A binder for this site must cover exposed hydrophobic side chains and backbone while accommodating the acidic and basic residues around them. The target is a DUF448 domain-containing protein from Bradymonadaceae, and the binder is a helical minibinder of 71 residues. All structures and binding effects described here are computed, not measured.

Target sequence: MTIHDATNNGVSGSAEHQPTRKCVGCRQSAPKEDLERFIYHDEAGLVFDLRRKAPGRGAYVHAAPDCIRQAVERGGFARGFKRRVIADAEELTADVAAGIRRRLDEALRVALQSQNLIVGARAASDAFKLDNVGLVLLAADAGESTRTKFATNADRKNIPVCDALTGEELGAVVGGDYVAIMAVAPSRPLAKIRQDLDKLAHMDAL

Starting binder: MLSREERMRLIRKIFSDFFGDPDDVNSDDAEKRRRLYNRLKEKMDEFKKKNPDATAREFAREVFKVTSDFL

A model of the two together, with the target as the first chain:
């Protein structure tokens, strides 16, 4: 699945026992983990609660510019917090995109530390042979032969591919200068990585 | 321009909303809480140097962001 294919309604991955919340933008219910949380703080005003752990009442919104804009312009935050809320939809959209990108980078580093991030073309090829690939991260600027090889392998095994990050961006995750390809093994970190990539795609932030 | 007193008030208030009073030595987490509070102060000193004209709201938003990242 590429970033462009990440829009199959997010709901398909929800467990029946997961709590739900209503998006204050579009007013549709979704699993809480599919939404982003905001709180109102008396000193800081409306703030994005990236990790969903800040104290207080939360308002939830899809990680999507249209939902954030509707939450601001149609009074969704004001109704959710039962108070006047001053906010700039473009500023909030940028905050959410930047925050989710930090969360993605953390999830990739967790995968690296747990030996579930497979770095480099040779290691990725070996992981495919062992059926140990759940996601391919292919540099947007990877050479044509590398792109063709790993896109073909992923397609044959119905493994999603994200090609929205440059080799410099991928390299930065592992403390390197450039990485053309990574694979993520089937693992607990994989679900978080896929979710945040999907959210960034919906934010138009990849 | 924010005074040092107002900056320290915002830091203590927001940190306390997440973690409780940084000077409370009678809790099981007192040492960890104090370390995090000191780290927050260091990061906000860096923010102030780069953003000397930040408003109270802008400063408070950054304190919130840094504090929440400790979770």
């Amino acid at each position: 699945m590429t970033i462009h294919d990440a829009t199959n309604n997010g709901v398909s991955g929800s467990a029946e026992h997961q709590p739900t919340r209503k998006c204050v933008g579009c007013r549709q219910s979704a699993p809480k983990e599919d939404l982003e949380r905001f709180i109102y703080h008396d000193e800081a005003g409306l703030v994005f609660d990236l990790r969903r752990k800040a104290p207080g009442r939360g308002a939830y919104v899809h990680a999507a510019p249209d939902c954030i804009r509707q939450a601001v312009e149609r009074g969704g935050f004001a109704r959710g917090f039962k108070r006047r809320v001053i906010a700039d939809a473009e500023e909030l959209t940028a905050d959410v995109a930047a925050g989710i990108r930090r969360r993605l980078d953390e999830a990739l580093r967790v995968a690296l530390q747990s030996q579930n991030l497979i770095v480099g073309a040779r290691a990725a090829s070996d992981a495919f042979k062992l059926d140990n690939v759940g996601l391919v991260l292919l540099a947007a600027d990877a050479g044509e032969s590398t792109r063709t090889k790993f896109a073909t392998n992923a397609d044959r095994k119905n493994i999603p591919v994200c090609d929205a990050l440059t080799g410099e961006e991928l390299g930065a995750v592992v403390g390197g200068d450039y990485v053309a390809i990574m694979a993520v093994a089937p693992s607990r970190p994989l679900a978080k990585i896929r979710q945040d990539l999907d959210k960034l795609a919906h934010m138009d932030a990849l | 321009m924010l005074s040092r007193e107002e900056r320290m008030r915002l830091i203590r208030k927001i940190f306390s909303d997440f973690f409780g009073d940084p000077d409370d030595v009678n809790s099981d987490d007192a040492e960890k809480r104090r370390r995090l509070y000191n780290r927050l102060k260091e990061k906000m000193d860096e923010f102030k140097k780069k953003n000397p004209d930040a408003t109270a709201r802008e400063f408070a938003r950054e304190v919130f962001k840094v504090t929440s990242d400790f979770l």

The binder's first and third helices face the target. Each round substitutes binder residues in the working design, the best so far, and the partners named for them belong to the target.

Round 1 puts tryptophan in place of Phe18, which rests on the target's Ala54 and Pro55, and threonine in place of Ser68, which grazes Arg51. Computed binding goes down. Trp18 trades Pro55 for Lys53, Thr68 makes no closer contact, and the binder's Phe64 loses Ala54. The larger ring may disturb neighboring packing.

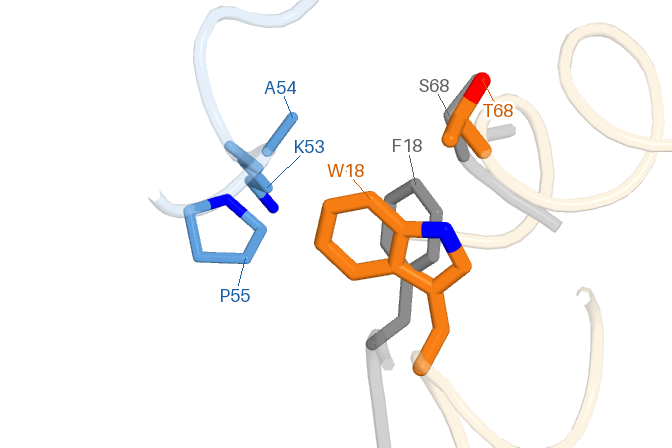
Tryptophan in place of Phe18 and threonine in place of Ser68 near target Lys53, Ala54 and Pro55, with old side chains gray, new ones orange and target residues blue. The close-ups each come from a single predicted structure, whose polar contacts are dashed; the text counts only contacts that most of the models share.

Round 2 tries leucine in place of the same Phe18, with arginine in place of Lys65, which lies near the like-charged target Arg102. Computed binding rises sharply, and this becomes the working design. Leu18 keeps only Ala54, Arg65 packs against Arg102, and the binder's Asp69 gains a backbone hydrogen bond with Arg51. Arginines can stack despite their charge, and leucine may fit more easily, but neither effect is isolated.

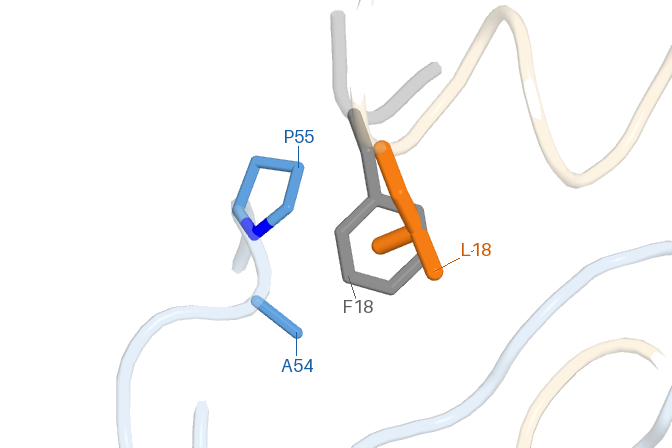
Leucine in place of Phe18, beside target Ala54 and Pro55.

Round 3 places proline at Val25, which has no lasting target contact, and lysine at Arg61. That arginine lies against the target's Ala44 and Val47, hydrogen-bonds to the Leu46 backbone and pairs with Asp95. The substitutions are predicted to be tolerated, without a gain, and are not kept. Lys61 loses Val47 and Asp95 but holds Ala44 and Leu46, which may suffice here.

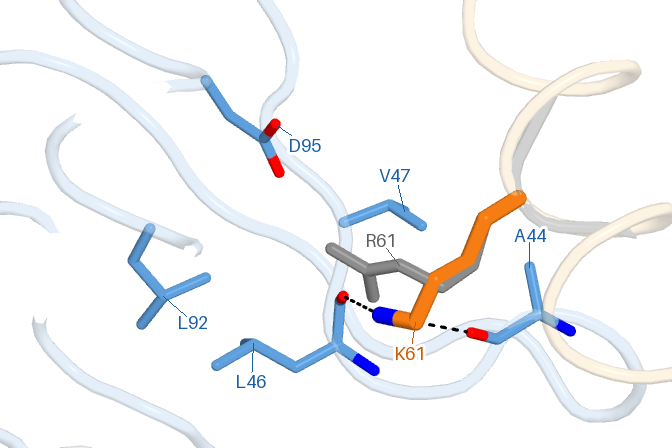
Lysine in place of Arg61, with target Ala44, Leu46, Val47 and Asp95.

In round 4, arginine takes the place of Ile14, which touches the target's His41, and valine that of Ala60, which sits against Glu43 and Ala44. The pair is predicted to be severely damaging. No reliable bound structure emerges, so the cause is uncertain: a charge at position 14 or a branched side chain at 60 could each spoil a close fit.

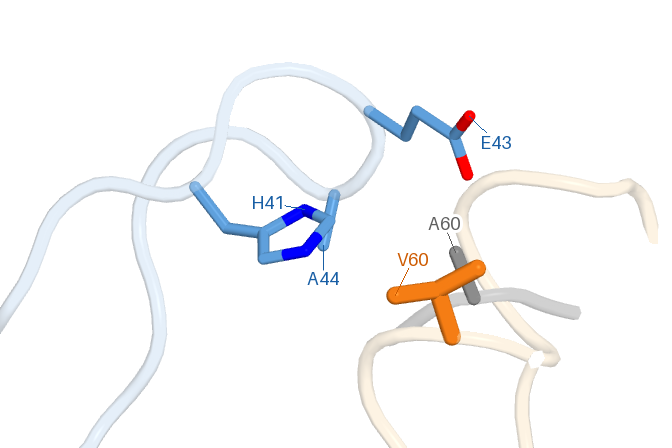
Valine in place of Ala60, near target His41, Glu43 and Ala44.

Round 5 has tyrosine in place of Arg9, the salt-bridge partner of target Glu43, and valine in place of Phe64, which covers Ile39, Val47 and Ala54. Computed binding falls steeply. Tyr9 only brushes Glu43, while Val64 touches His41 and Val47 but misses Ile39 and Ala54. The lost charge pair and the reduced hydrophobic cover may both matter.

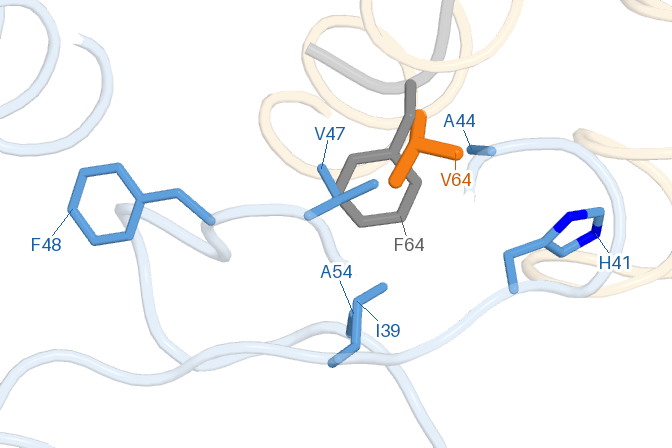
Valine in place of Phe64, with target Ile39, His41, Val47 and Ala54.

Round 6 introduces glycine in place of Ser68, still just brushing target Arg51, and tyrosine in place of Leu71, which meets Lys53 through packing and a backbone hydrogen bond. Computed binding goes up, and both substitutions join the working design. Gly68 remains marginal, while Tyr71 gives up the hydrogen bond and lies against Arg51 and Lys53. An aromatic ring suits such long cationic side chains, though glycine may also help the chain end settle.

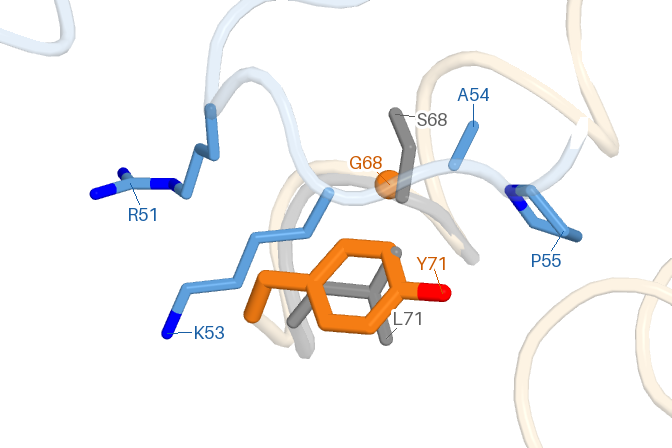
Tyrosine in place of Leu71 and glycine in place of Ser68, beside target Arg51 and Lys53.

Round 7 combines lysine in place of Arg61, which now pairs with target Glu91 as well as Asp95, and alanine in place of Thr67, which has no stable target partner. The combination is predicted to be damaging. Lys61 hydrogen-bonds to the Ala44 and Leu46 backbone but loses Val47 and both acids. A new salt bridge from the binder's Asp69 to Arg51 apparently does not compensate.

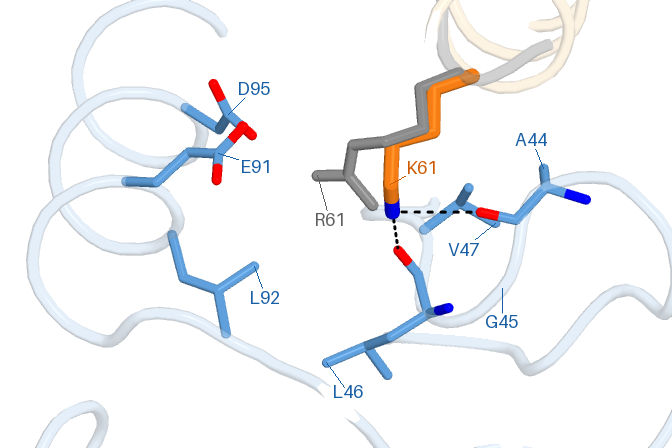
Lysine in place of Arg61, with target Ala44, Leu46, Glu91 and Asp95.

In round 8, lysine in place of Arg61, with those same partners, accompanies alanine in place of the binder's Glu46, which lies off the interface. Computed binding goes down. Lys61 again misses the acids, and the binder loses the contacts of Asp69 with Arg102 and Tyr71 with Arg51. Weaker charge pairing is a plausible cause, although Ala46 could affect the fold.

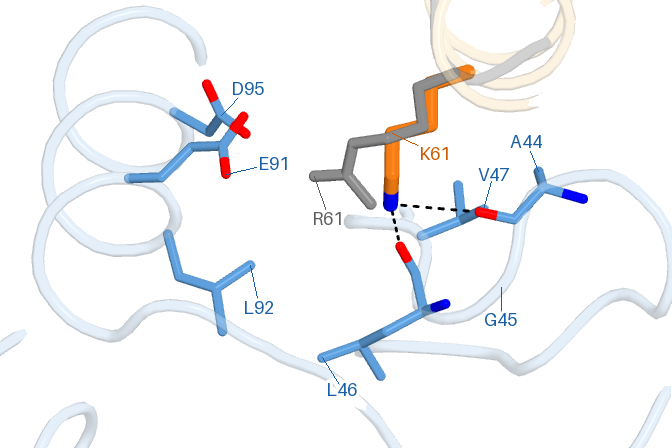
Lysine in place of Arg61, near target Val47, Glu91 and Asp95.

Round 9 puts tryptophan in place of Phe64, over target Ile39, Val47 and Ala54, and glutamine in place of Gly68, at the edge of Arg51. Computed binding is essentially unchanged, so the working design stands. Trp64 keeps those partners, adds His41 and hydrogen-bonds to the Phe48 backbone, while Gln68 packs against Leu50 and bonds to its backbone. The binder's Arg65 leaves Arg102 for Glu91 and Asp95. The patch seems to have room for a larger ring, yet the added contacts bring no net benefit.

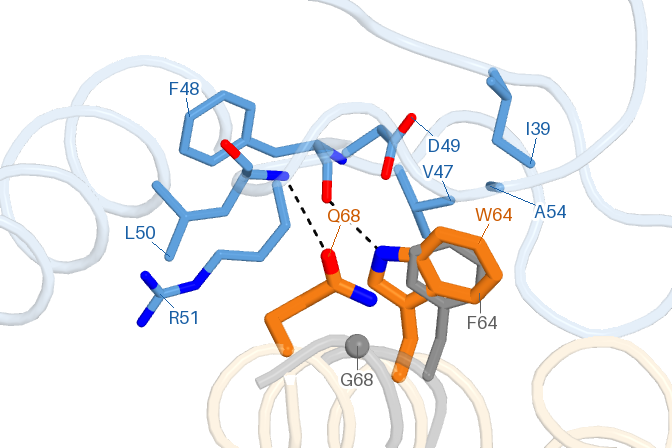
Tryptophan in place of Phe64 and glutamine in place of Gly68, with target Ile39, Val47, Phe48 and Leu50.

Round 10 pairs glutamine in place of the binder's Lys43, which makes no persistent target contact, with lysine in place of Arg61, the partner of Glu91 and Asp95. Both are predicted to be tolerated, but offer no improvement and are dropped. Lys61 retains Ala44 and a salt bridge to Glu91, which may distinguish this round from rounds 7 and 8.

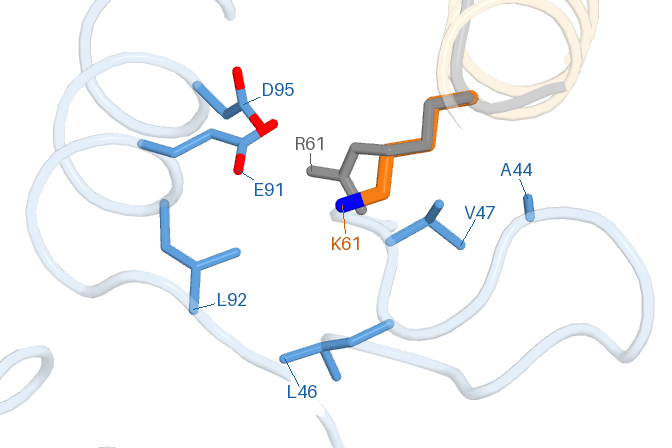
Lysine in place of Arg61, beside target Ala44, Glu91 and Asp95.

Round 11 uses glutamate in place of Arg39, away from the interface, and leucine in place of Tyr71, which lies along target Arg51 and Lys53. Computed binding holds steady, and the working design is retained. Leu71 touches both residues and regains the backbone hydrogen bond with Lys53. The ring thus seems dispensable, which cautions against crediting round 6 to tyrosine alone.

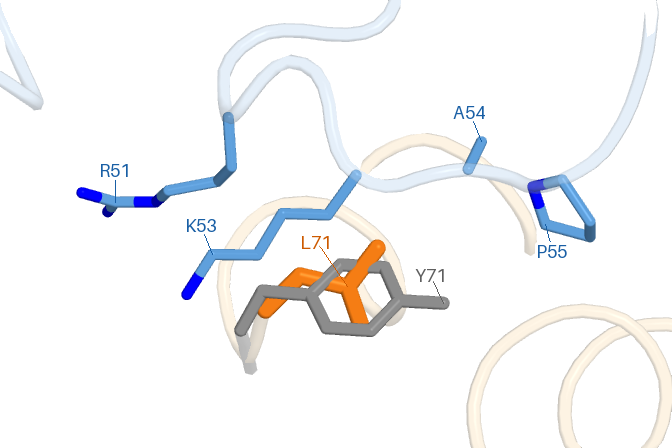
Leucine in place of Tyr71, next to target Arg51 and Lys53.

Round 12 sets valine in place of Ile14, against target His41, and lysine in place of Arg61, which spans Ala44 to Asp95 as before. The change is predicted to be neutral and is not adopted. Val14 still meets His41, and Lys61 keeps Ala44, Val47 and Glu91. As in round 10, holding an acidic partner may be what lets lysine serve.

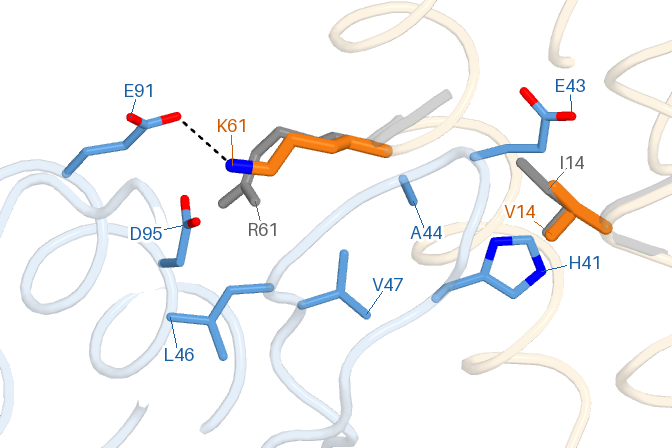
Lysine in place of Arg61 and valine in place of Ile14, with target His41, Val47 and Glu91.

Round 13 brings leucine in place of Ile14, beside target His41, and isoleucine in place of Phe64, on the hydrophobic patch. Computed binding drops markedly. Leu14 keeps His41, but Ile64 loses Ile39 and Ala54, just as valine did. The repetition suggests that these branched side chains cannot span the surface an aromatic ring covers.

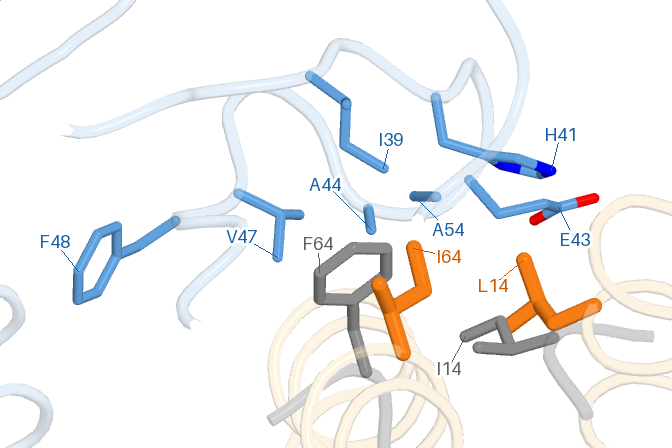
Isoleucine in place of Phe64 and leucine in place of Ile14, with target Ile39, His41, Val47 and Ala54.

Round 14 tests phenylalanine in place of Arg61, paired with target Glu91 and Asp95, and tyrosine in place of Asp69, paired with Arg102. Heavy damage to binding is predicted. The complex cannot be modelled with confidence, perhaps because neither ring can replace the charge pairing it removes.

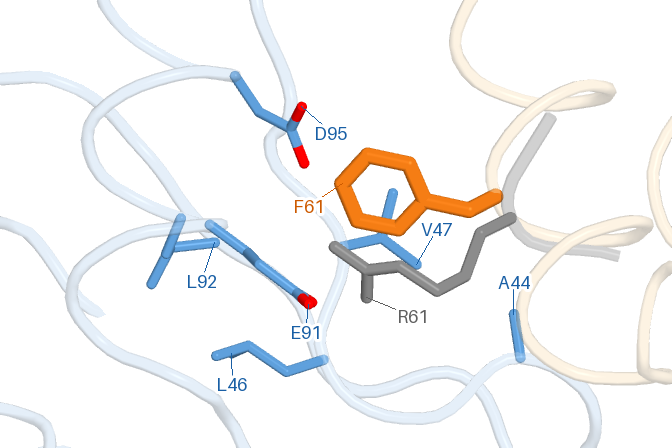
Phenylalanine in place of Arg61, near target Val47, Glu91 and Asp95.

In round 15, tyrosine takes the place of Lys13, which skims target Glu43, and aspartate that of Arg65, which lies against Arg102. Computed binding goes far down, leaving no dependable pose. Aspartate would seem to complement Arg102, but it is short and might be repelled by Glu91 and Asp95. Tyr13 could also be responsible.

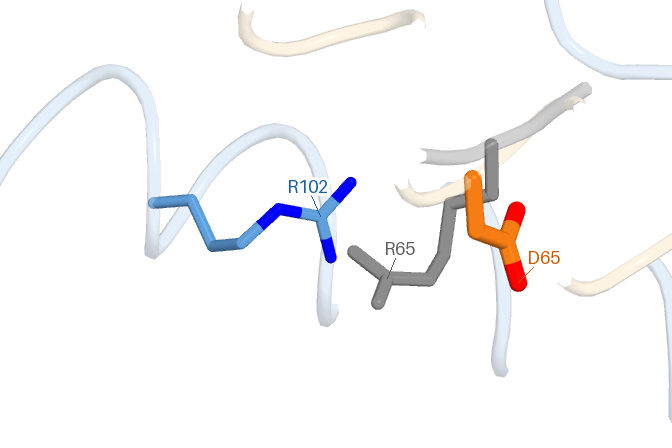
Aspartate in place of Arg65 near target Arg102, with the variant overlaid on the earlier design's pose.

Round 16 has tyrosine in place of Ala60, close against target Glu43 and Ala44, and glutamine in place of Asp69, the partner of Arg102. This is predicted to be very damaging, and the binder finds no convincing position. Together with round 4, it suggests little room at position 60, although a salt bridge is also removed.

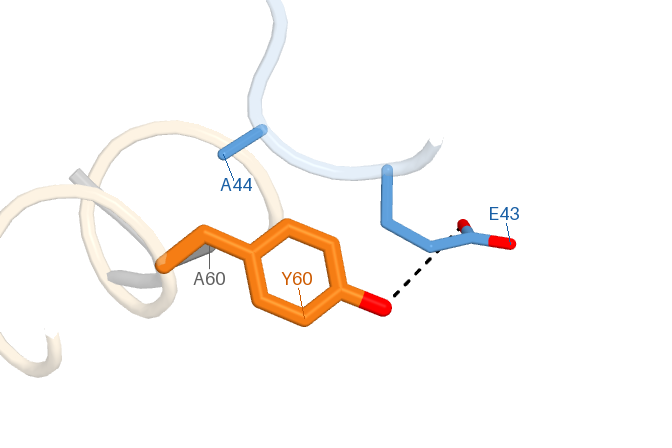
Tyrosine in place of Ala60, beside target Glu43 and Ala44.

Round 17 puts glutamine in place of Leu10, which leans on target Glu43, and arginine in place of Phe64, over Ile39, Val47 and Ala54. Computed binding declines drastically, with no trustworthy complex to inspect. Both substitutions make hydrophobic contacts polar, and burying a charge on the patch is probably costly.

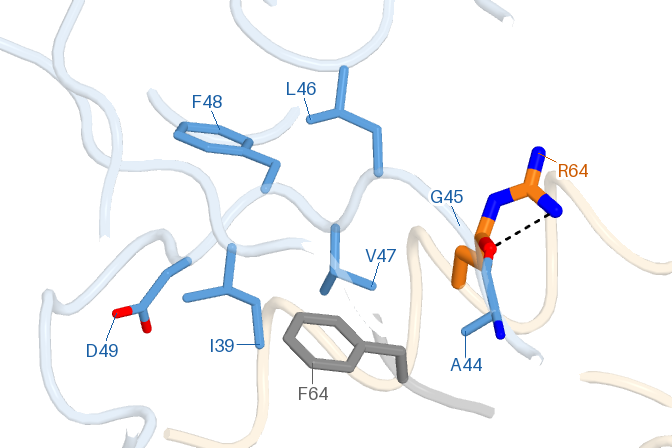
Arginine in place of Phe64, with target Ile39, Val47 and Phe48.

Round 18 combines tyrosine in place of Arg9, paired with target Glu43, and aspartate in place of Tyr71, against Arg51 and Lys53. A large loss of binding is predicted. Tyr9 again scarcely reaches Glu43. Asp71 leaves the basic residues and ends up near the like-charged Glu106, so lost packing and repulsion may compound the missing salt bridge.

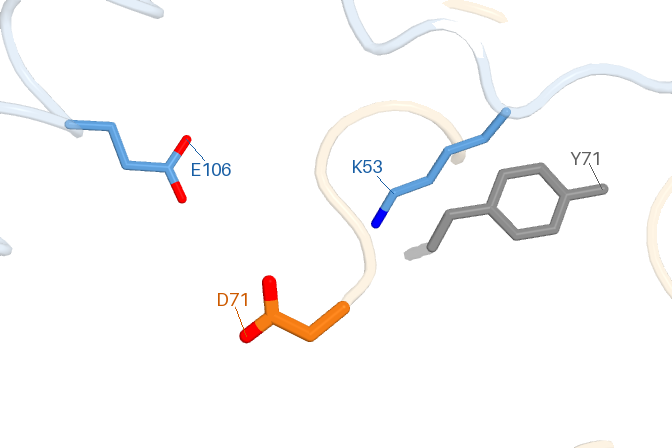
Aspartate in place of Tyr71 with target Lys53 and Glu106, the old binder overlaid on the new pose.

The best design overall is that of round 6, carrying Leu18, Arg65, Gly68 and Tyr71. Its interface is modelled with confidence, and its predicted binding is far better than that of the starting binder.

Final binder: MLSREERMRLIRKIFSDLFGDPDDVNSDDAEKRRRLYNRLKEKMDEFKKKNPDATAREFAREVFRVTGDFY

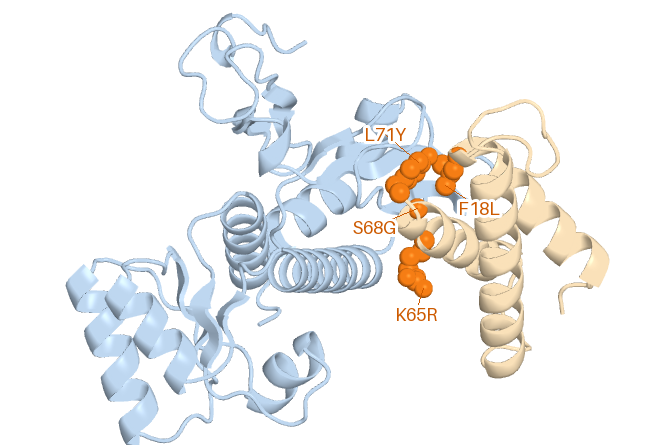
The final complex, with the target pale blue, the binder pale orange and the side chains that differ from the start as orange spheres.

The predictions favor an aromatic residue, phenylalanine or tryptophan, at binder position 64, covering the target's Ile39, Val47 and Ala54. Around it they favor a small residue at 60, isoleucine or valine at 14 against His41, and leucine at 10 and 18. The binder's Asp17 supplies a hydrogen bond to His41, though it is never varied.

Among the charges, the favored arrangement has the binder's Arg9 facing Glu43, Arg61 reaching Glu91 and Asp95, and Arg65 and Asp69 beside Arg102. Lysine is a less dependable substitute at 61. Position 71 accepts tyrosine or leucine against the target's Arg51 and Lys53.

Because substitutions come in pairs, individual attributions remain inferences. With that caution, the predictions argue against smaller or charged side chains at 64, bulk at 60, aromatic rings at the salt-bridging positions, and aspartate at 65 or 71.